Our target is a fungal N-terminal domain-containing protein from Sordariales.

Target sequence: METLEGLGLAANILQFCQAVGSFISQAHEIYRAGPAALGKVNDLRDISKDLHKMLSEMQRQDAQMKERHPTETSQLTLHNECLALLQDLTCSLDQLGLPENPGKRESIMIAFKTRWNRSKIEDLELRIASFRHQLVLGLLVTLR

Starting nanobody, numbered sequentially along the chain: EVQLVESGGGLVQAGGSLRLSCVASGIDISYNSMAWYRQPPGNERDWVATILINRAQYADSVKGRFTVSRDNAKNTLYLQMNSLEPEDTATYYCWDHVNFIWGQGTLVTVSS

Here is the predicted structure of the unmutated complex.
């Protein structure tokens, strides 16, 4: 029971890391693409949609876990850190105005490059590596 | 049948207040990121505010004047708009980030 719950949380954290990894990859592509970056608006929309779906699922799980387990655990701590990062990332993407505004592609790309410079992308990469490391260590402890 | 329905729009004098509602049907929005957008006459839709479970964000142009909230028991999203200015004149739309659906919109007109 507890191990199956822990595996479900771990799966969601892994999916979170993969989705943020896709965002990081697209951010690098946007910087590399130069004038062709305007075509990446649809890719940003797709990533934003995927991140919001994951946020909805993680928030649902968070409410269920806190209802059943009111005391904090180490797995809940990692879940909360990922949730906070996901909230920050989705809020940053929301400020771009991505849904159904095709006339704003240039302003969206300018806003993206302003908000997501190389230093911020590198910081995000380090955070994801840390989450993957903590996930692996947590799974080894749980599955033993 | 899934839909978002906005209400509460109308004509108001500058400096006045309005409260918009967005009622969801056929879906549960309790854990979804929800947003308000507005479309001024002759312009494209602009982001106004986003609400998550435990936080909200606002466009700089409305920060301090508008407050977004939700009532999960009523499956309803709200936008409280205070200190309204003529520049706030627009059709206001509710948006569900998860299901990718818009409401039909409610018109707000702010007279000087």
């Amino acid at each position: 029971m507890e191990t199956l719950e822990g595996l479900g949380l771990a799966a969601n954290i892994l999916q979170f890391c993969q989705a943020v990894g896709s965002f990081i990859s697209q951010a690098h592509e946007i910087y590399r693409a130069g004038p062709a970056a305007l075509g990446k608006v649809n890719d940003l929309r797709d990533i934003s949609k995927d991140l919001h779906k994951m946020l909805s699922e993680m928030q649902r799980q968070d409410a269920q876990m806190k209802e059943r387990h009111p005391t904090e655990t180490s797995q809940l701590t990692l879940h909360n850190e990922c949730l906070a990062l996901l909230q920050d990332l989705t809020c940053s993407l929301d400020q771009l105005g991505l849904p159904e505004n095709p006339g704003k592609r240039e302003s969206i790309m300018i806003a993206f490059k302003t908000r997501w410079n190389r230093s911020k992308i590198e910081d995000l990469e380090l955070r994801i590596a840390s989450f993957r490391h903590q996930l692996v260590l947590g799974l080894l402890v749980t599955l033993r | 049948e899934v839909q978002l329905v906005e209400s509460g729009g109308g004509l108001v004098q500058a400096g006045g207040s309005l409260r918009l509602s967005c009622v969801a049907s056929g879906i549960d929005i309790s854990y979804n990121s929800m947003a308000w957008y507005r479309q001024p006459p002759g312009n494209e839709r602009d982001w106004v505010a986003t609400i998550l479970i435990n936080r909200a964000q606002y466009a700089d142009s409305v920060k301090g004047r508008f407050t977004v909230s939700r009532d999960n028991a009523k499956n309803t999203l709200y936008l409280q708009m205070n200190s309204l200015e003529p520049e706030d004149t627009a059709t206001y739309y509710c948006w569900d980030h998860v299901n990718f659906i818009w409401g039909q919109g409610t018109l707000v007109t702010v007279s000087s």

Every structure and outcome here comes from computation, with no affinity ever measured.

## Candidate 1

We begin with S33G in CDR1 and H97F in CDR3. The binder's S33 hydrogen-bonds to target H52, while its H97 lies against target H52 and hydrogen-bonds to D94.

The binder with both changes is predicted to outbind the starting design and becomes our incumbent. G33 only grazes target H52, but F97 meets H52, D94 and now P99. Added nonpolar contact may outweigh several lost hydrogen bonds, though we cannot credit either change alone.

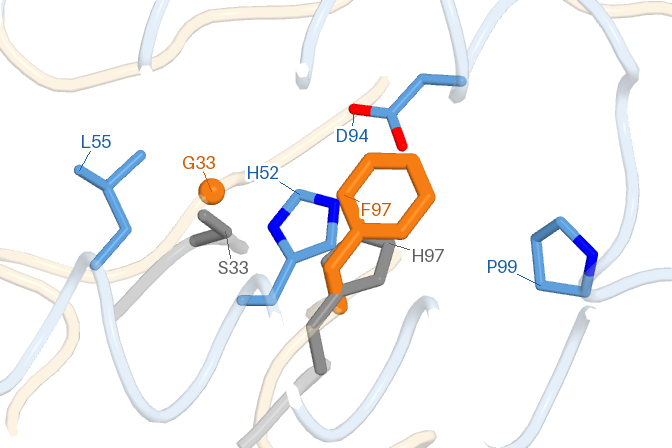
H97F and S33G near target H52, D94 and P99, with old side chains gray, new ones orange and target residues blue. These views use one predicted model apiece and draw its polar contacts as dashes; the description keeps to bonds found in a majority of the models.

## Candidate 2

Next come Y31V and G33E, both in CDR1. Y31 rests on target S56, Q59, R60 and A63, and its backbone hydrogen-bonds to S56. G33 brushes target H52.

Carrying these, the binder is greatly impaired in predicted binding, and no reliable pose emerges. Valine may be too small to replace the ring, and glutamate may be repelled by target D94.

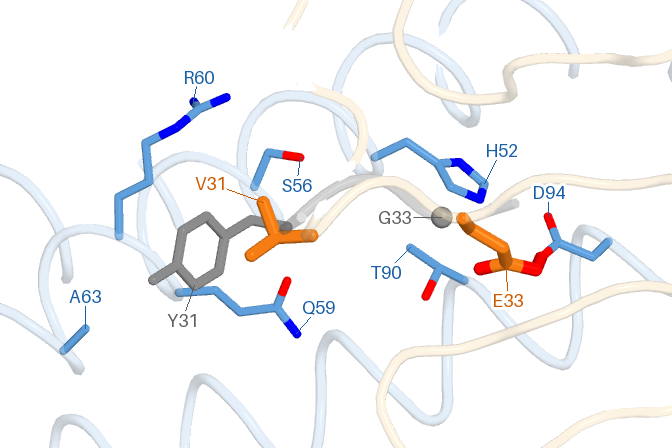
Y31V and G33E near target H52, S56, R60 and D94.

## Candidate 3

Now take Y31F, G33K, Q57V and F100P. Y31 and G33 sit as before. Q57, in CDR2, touches target C91 and hydrogen-bonds to Q95, while F100, in CDR3, leans on target K49.

The binder is now expected to bind far more readily, and all four changes carry forward. The pose shifts, and K33 forms a salt bridge with target D94 and hydrogen bonds to H52 and T90. F31 covers the same patch as tyrosine, P100 still meets target K49, and V57 has no steady contact. The new charge pair is a plausible reason, though it is not isolated.

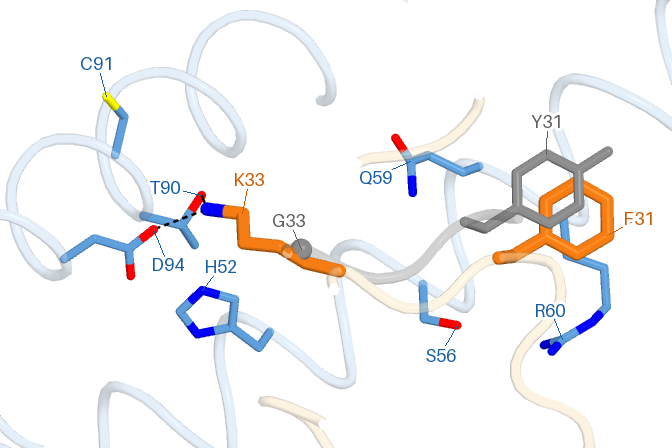
Y31F and G33K near target H52, S56, T90 and D94.

## Candidate 4

Here we have F31T, L52N, I53V and F97L. F31 covers the target patch from S56 to A63. In CDR2, L52 grazes target L55 and I53 rests on Q59, while F97 lies against target H52 and D94.

This binder is predicted to underperform the incumbent badly, and its placement is uncertain. Losing two aromatic rings at once may strip away too much contact surface.

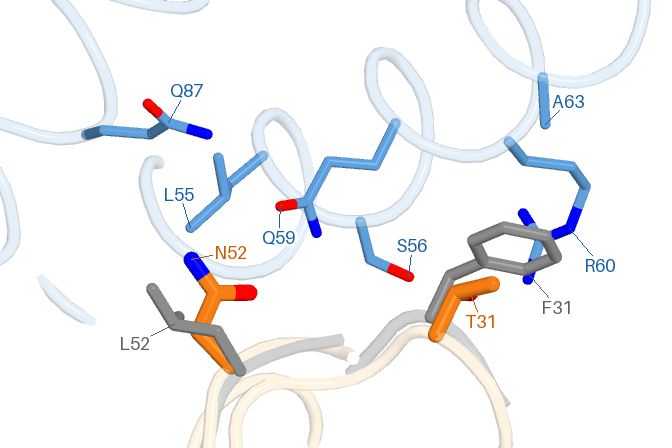
F31T and L52N, laid onto the earlier pose, near target L55, S56, Q59 and R60.

## Candidate 5

Consider S30T and I53S. S30 has no lasting target contact, and I53 sits against target Q59.

With this pair, the binder is improved in predicted binding and takes over as incumbent. T30 still makes no steady contact, and S53 only skims target Q59. The binder's L52 settles onto target L55, but the hydrogen bonds from F31 to target Q59 and K33 to target H52 disappear. The contacts do not clearly explain the gain.

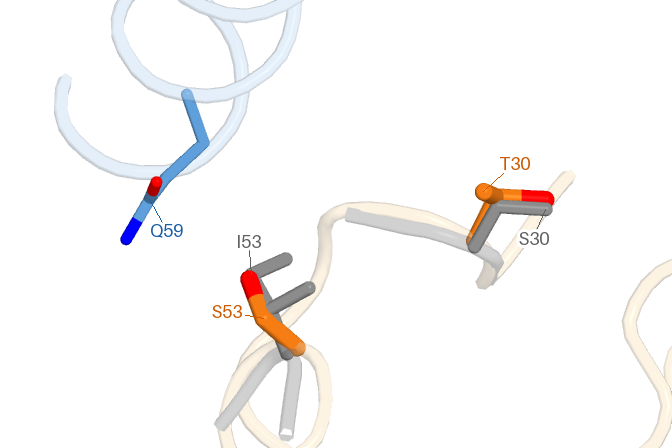
I53S and S30T with target Q59.

## Candidate 6

We turn to N32T and K33T. N32 hydrogen-bonds to target S56, and K33 engages target H52, T90 and D94.

The binder is now expected to bind much less readily. T32 merely brushes target S56 and Q59, and T33 keeps only H52. The salt bridge to target D94 goes, as does one between framework E44 and target K104. Threonine is probably too short to maintain this polar network.

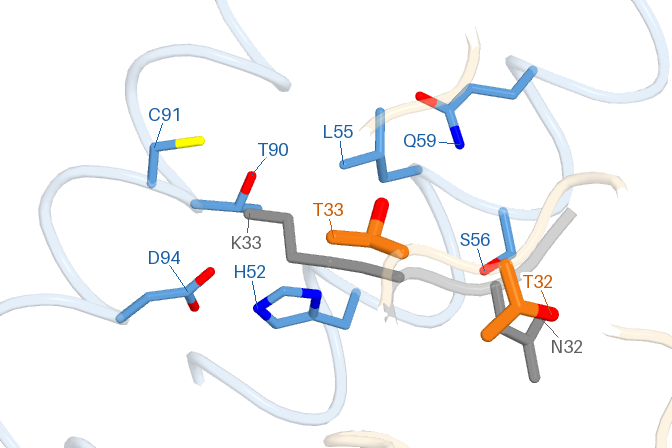
K33T and N32T near target H52, S56, T90 and D94.

## Candidate 7

The changes here are F31Q and V98Y. F31 spans its helical patch, and V98, in CDR3, sits against target H52 and K53.

The binder with these is predicted to fall far behind the incumbent, with no dependable pose. Glutamine gives up a flat packing face, and tyrosine may crowd the space that valine fills.

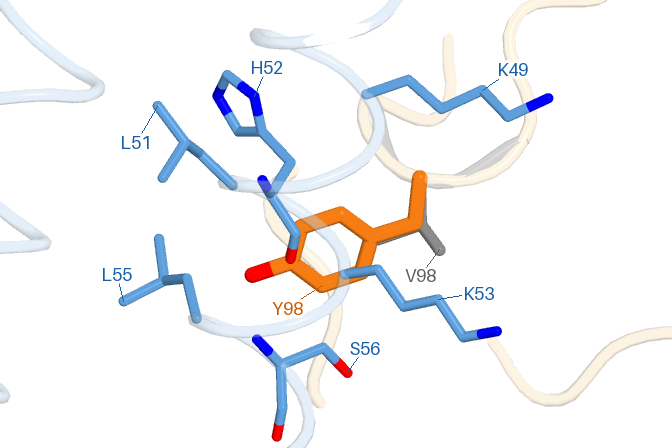
V98Y, laid onto the earlier pose, near target K49, H52, K53 and S56.

## Candidate 8

What about L52F and F97M? L52 nestles against target L55 and Q59, and F97 against target H52 and D94.

Carrying both, the binder is impaired in computed binding. F52 keeps leucine's partners and adds target Q87, but M97 loses D94, and framework contacts with target P99 and E100 slip. A flexible methionine may support this region less well than a ring.

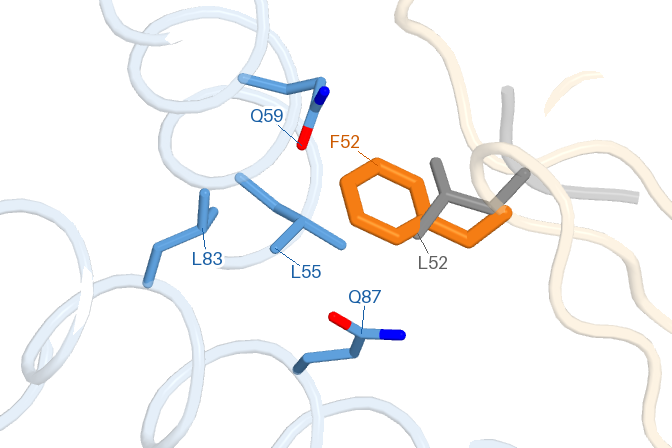
L52F near target L55, Q59, L83 and Q87.

## Candidate 9

Next are F31V and L52E. F31 lies across target S56, Q59, R60 and A63, with L52 on target L55 and Q59.

The binder is now expected to bind far less readily, and it finds no convincing pose. Valine again shrinks position 31, and putting a charge against the target's greasy L55 is probably costly.

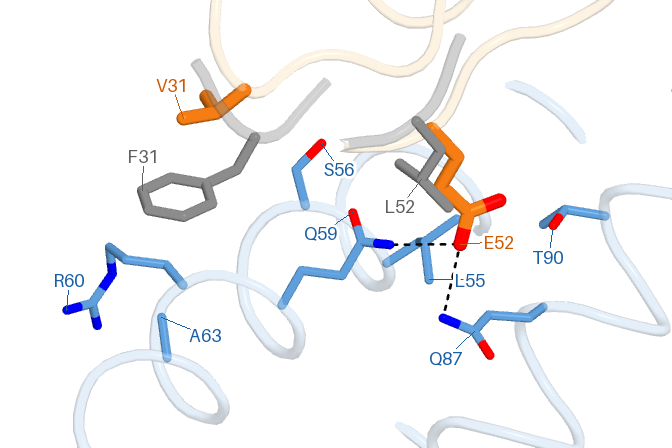
L52E and F31V near target L55, S56, Q59 and R60.

## Candidate 10

Now we try S53W and F97V. S53 skims target Q59, while F97 presses on target H52 and D94.

This binder is predicted to underperform the incumbent severely, and cannot be placed reliably. Tryptophan may be too bulky beside the helix, or valine too short to replace the ring.

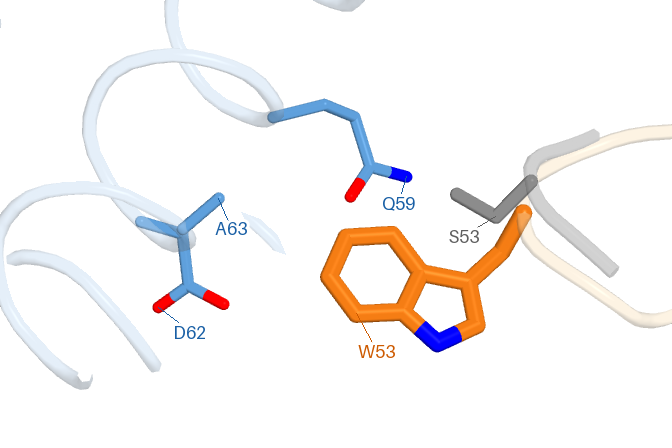
S53W, laid onto the earlier pose, near target Q59, D62 and A63.

## Candidate 11

This candidate combines F31A, K33S, S53Q and W95M. F31 covers its patch, K33 pairs with target D94, S53 grazes target Q59, and W95, in CDR3, rests on target P99.

With all four, predicted binding is greatly impaired and the pose is unresolved. Two rings and a salt bridge are removed together, so we cannot apportion the loss.

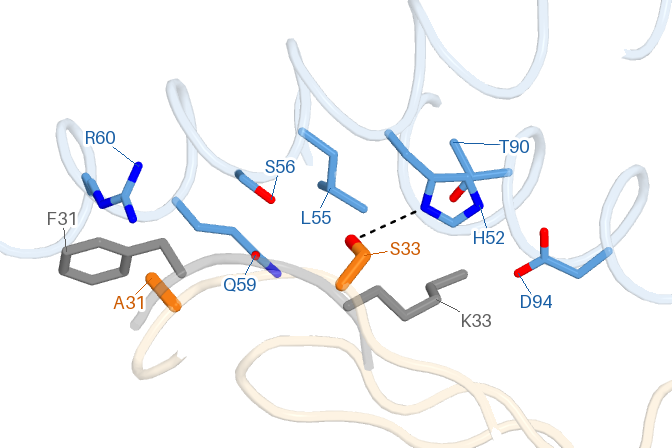
K33S and F31A near target H52, S56, R60 and D94.

## Candidate 12

Take F31L, L52M, F97M and P100I. The old residues touch, respectively, the target patch around Q59, target L55 and Q59, target H52 and D94, and target K49.

The binder is now expected to bind much less readily, with no trustworthy pose. Every replacement is nonpolar, which suggests that shape and rigidity matter as well as greasiness.

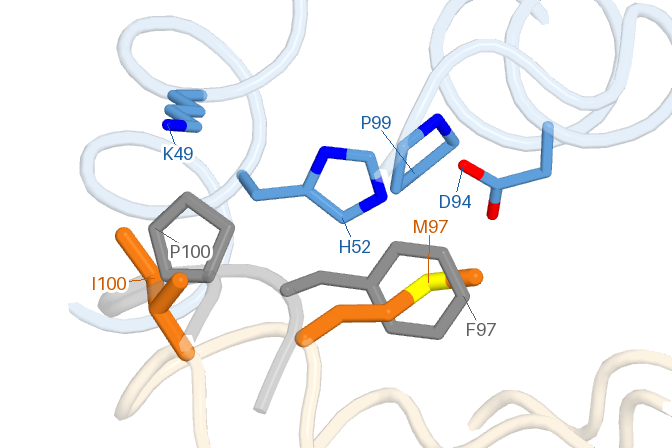
F97M and P100I near target K49, H52, D94 and P99.

## Candidate 13

Here are K33S and N54D. K33 reaches target H52, T90 and D94, whereas N54, in CDR2, has no regular partner.

The binder with these is predicted to trail the incumbent by a wide margin. In a shifted pose, S33 hydrogen-bonds to target H52, D54 hydrogen-bonds to target Q87, and the binder's R55 pairs with target D88. These gains apparently cannot replace the lost salt bridges to target D94 and K104.

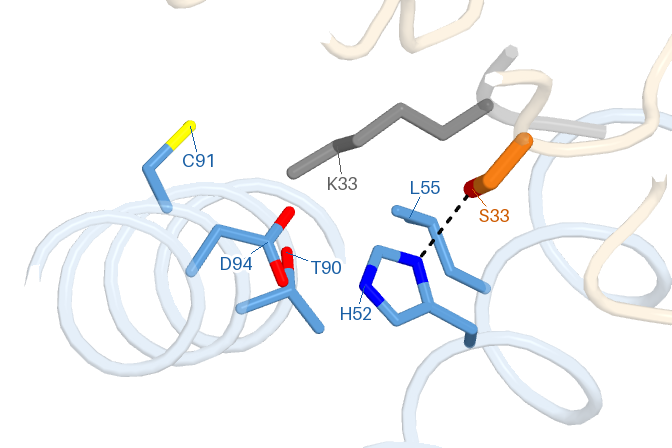
K33S near target H52, T90 and D94.

## Candidate 14

We move to K33N and V98T. K33 holds its salt bridge with target D94, and V98 lies on target H52 and K53.

Carrying them, the binder is heavily impaired in modelled binding. N33 hydrogen-bonds to target H52 and Q59 but loses T90 and D94, while T98 makes only glancing contacts. Neutral hydrogen bonds again seem a poor substitute for lysine's charge and reach, though the looser packing at 98 may contribute.

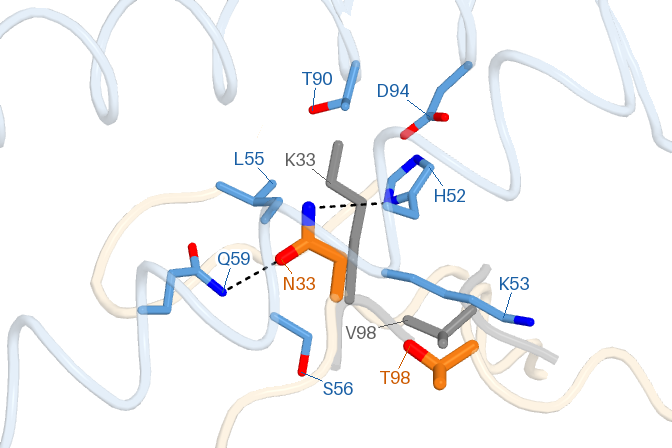
K33N and V98T near target H52, K53, Q59 and D94.

## Candidate 15

Consider L52W and V98I. L52 contacts target L55 and Q59, and V98 contacts target H52 and K53.

The binder is now expected to bind far less readily, and no clear pose appears. Both side chains grow, so crowding at either site is a possible cause.

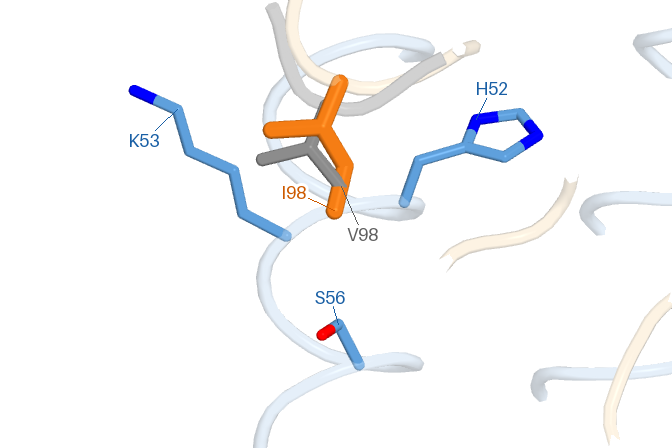
V98I near target H52, K53 and S56.

## Candidate 16

Next come F31L and N32G. Both old residues hydrogen-bond to target S56, F31 through its backbone while its ring covers the helix.

This binder is predicted to do far worse than the incumbent, with its position uncertain. Leucine lacks the flat face, and glycine removes a hydrogen-bonding side chain and may loosen CDR1.

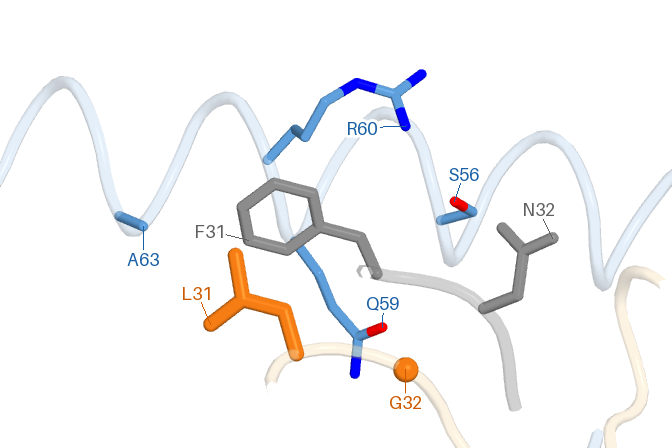
F31L and N32G near target S56, Q59, R60 and A63.

## Candidate 17

Now we have F31V and F97W. F31 sits on the patch around target Q59, and F97 on target H52 and D94.

With this pair, computed binding is sharply impaired and no credible pose remains. Every candidate with V31 has lost its pose, so this tells us little about tryptophan at 97.

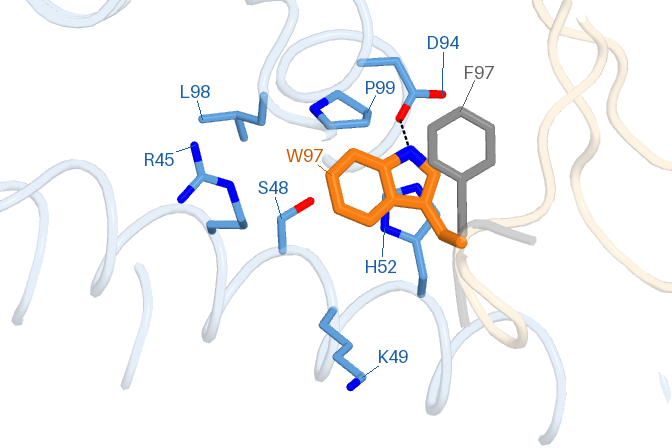
F97W near target K49, H52, D94 and P99.

## Candidate 18

Here the changes are F31Q and F97H, replacing the ring on the target's S56 to A63 patch and the ring against its H52 and D94.

The binder is expected to bind much less readily, again without a reliable pose. Histidine at 97 was compatible with a pose in the starting design, so suspicion falls more on Q31.

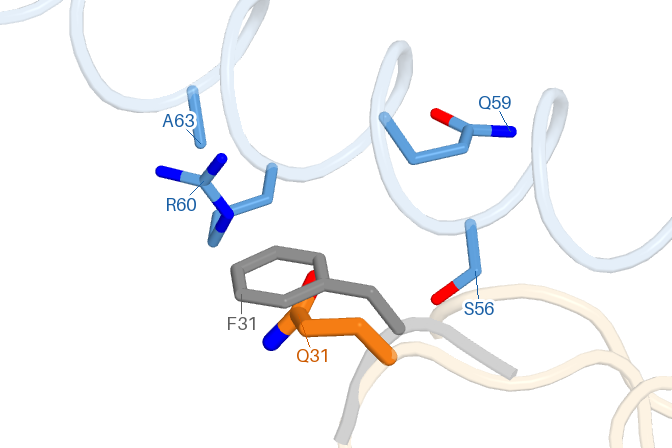
F31Q, laid onto the earlier pose, near target S56, Q59, R60 and A63.

## What this target wants

The best design overall is candidate 5, carrying S30T, Y31F, S33K, I53S, Q57V, H97F and F100P relative to the start. It is predicted to bind far better than the starting nanobody, and its modelled interface is confident.

Its sequence: EVQLVESGGGLVQAGGSLRLSCVASGIDITFNKMAWYRQPPGNERDWVATILSNRAVYADSVKGRFTVSRDNAKNTLYLQMNSLEPEDTATYYCWDFVNPIWGQGTLVTVSS

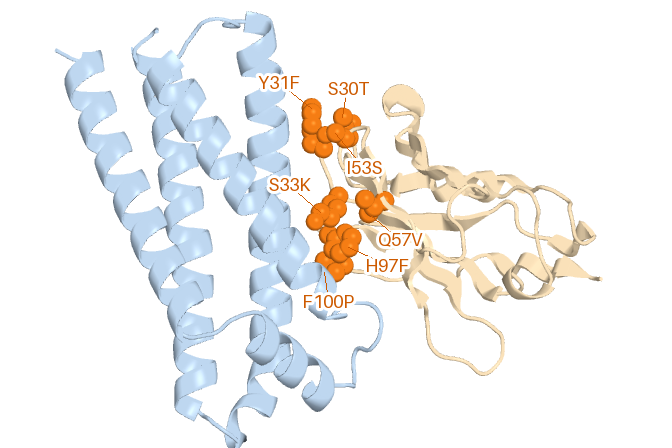
The final complex, with the target pale blue, the binder pale orange and side chains that differ from the start as orange spheres.

So what do the predictions favor? In CDR1, they favor an aromatic ring at 31 across target S56, Q59, R60 and A63, asparagine at 32 hydrogen-bonding to S56, and lysine at 33 reaching T90 and D94. In CDR2, they favor leucine at 52 against target L55 and Q59, and a small serine suffices at 53.

In CDR3, the favored design has phenylalanine at 97 against target H52 and D94, valine at 98 on target H52 and K53, and proline at 100 on target K49. The binder's Y37, W95 and W102 gather around target P99, and its E44 pairs with target K104.

The predictions discourage nonaromatic residues at 31, swapping the lysine at 33 for a short neutral residue, an acid at 33 or 52, and much added bulk at 52, 53 or 98. Since every candidate combines changes, each of these preferences remains an inference.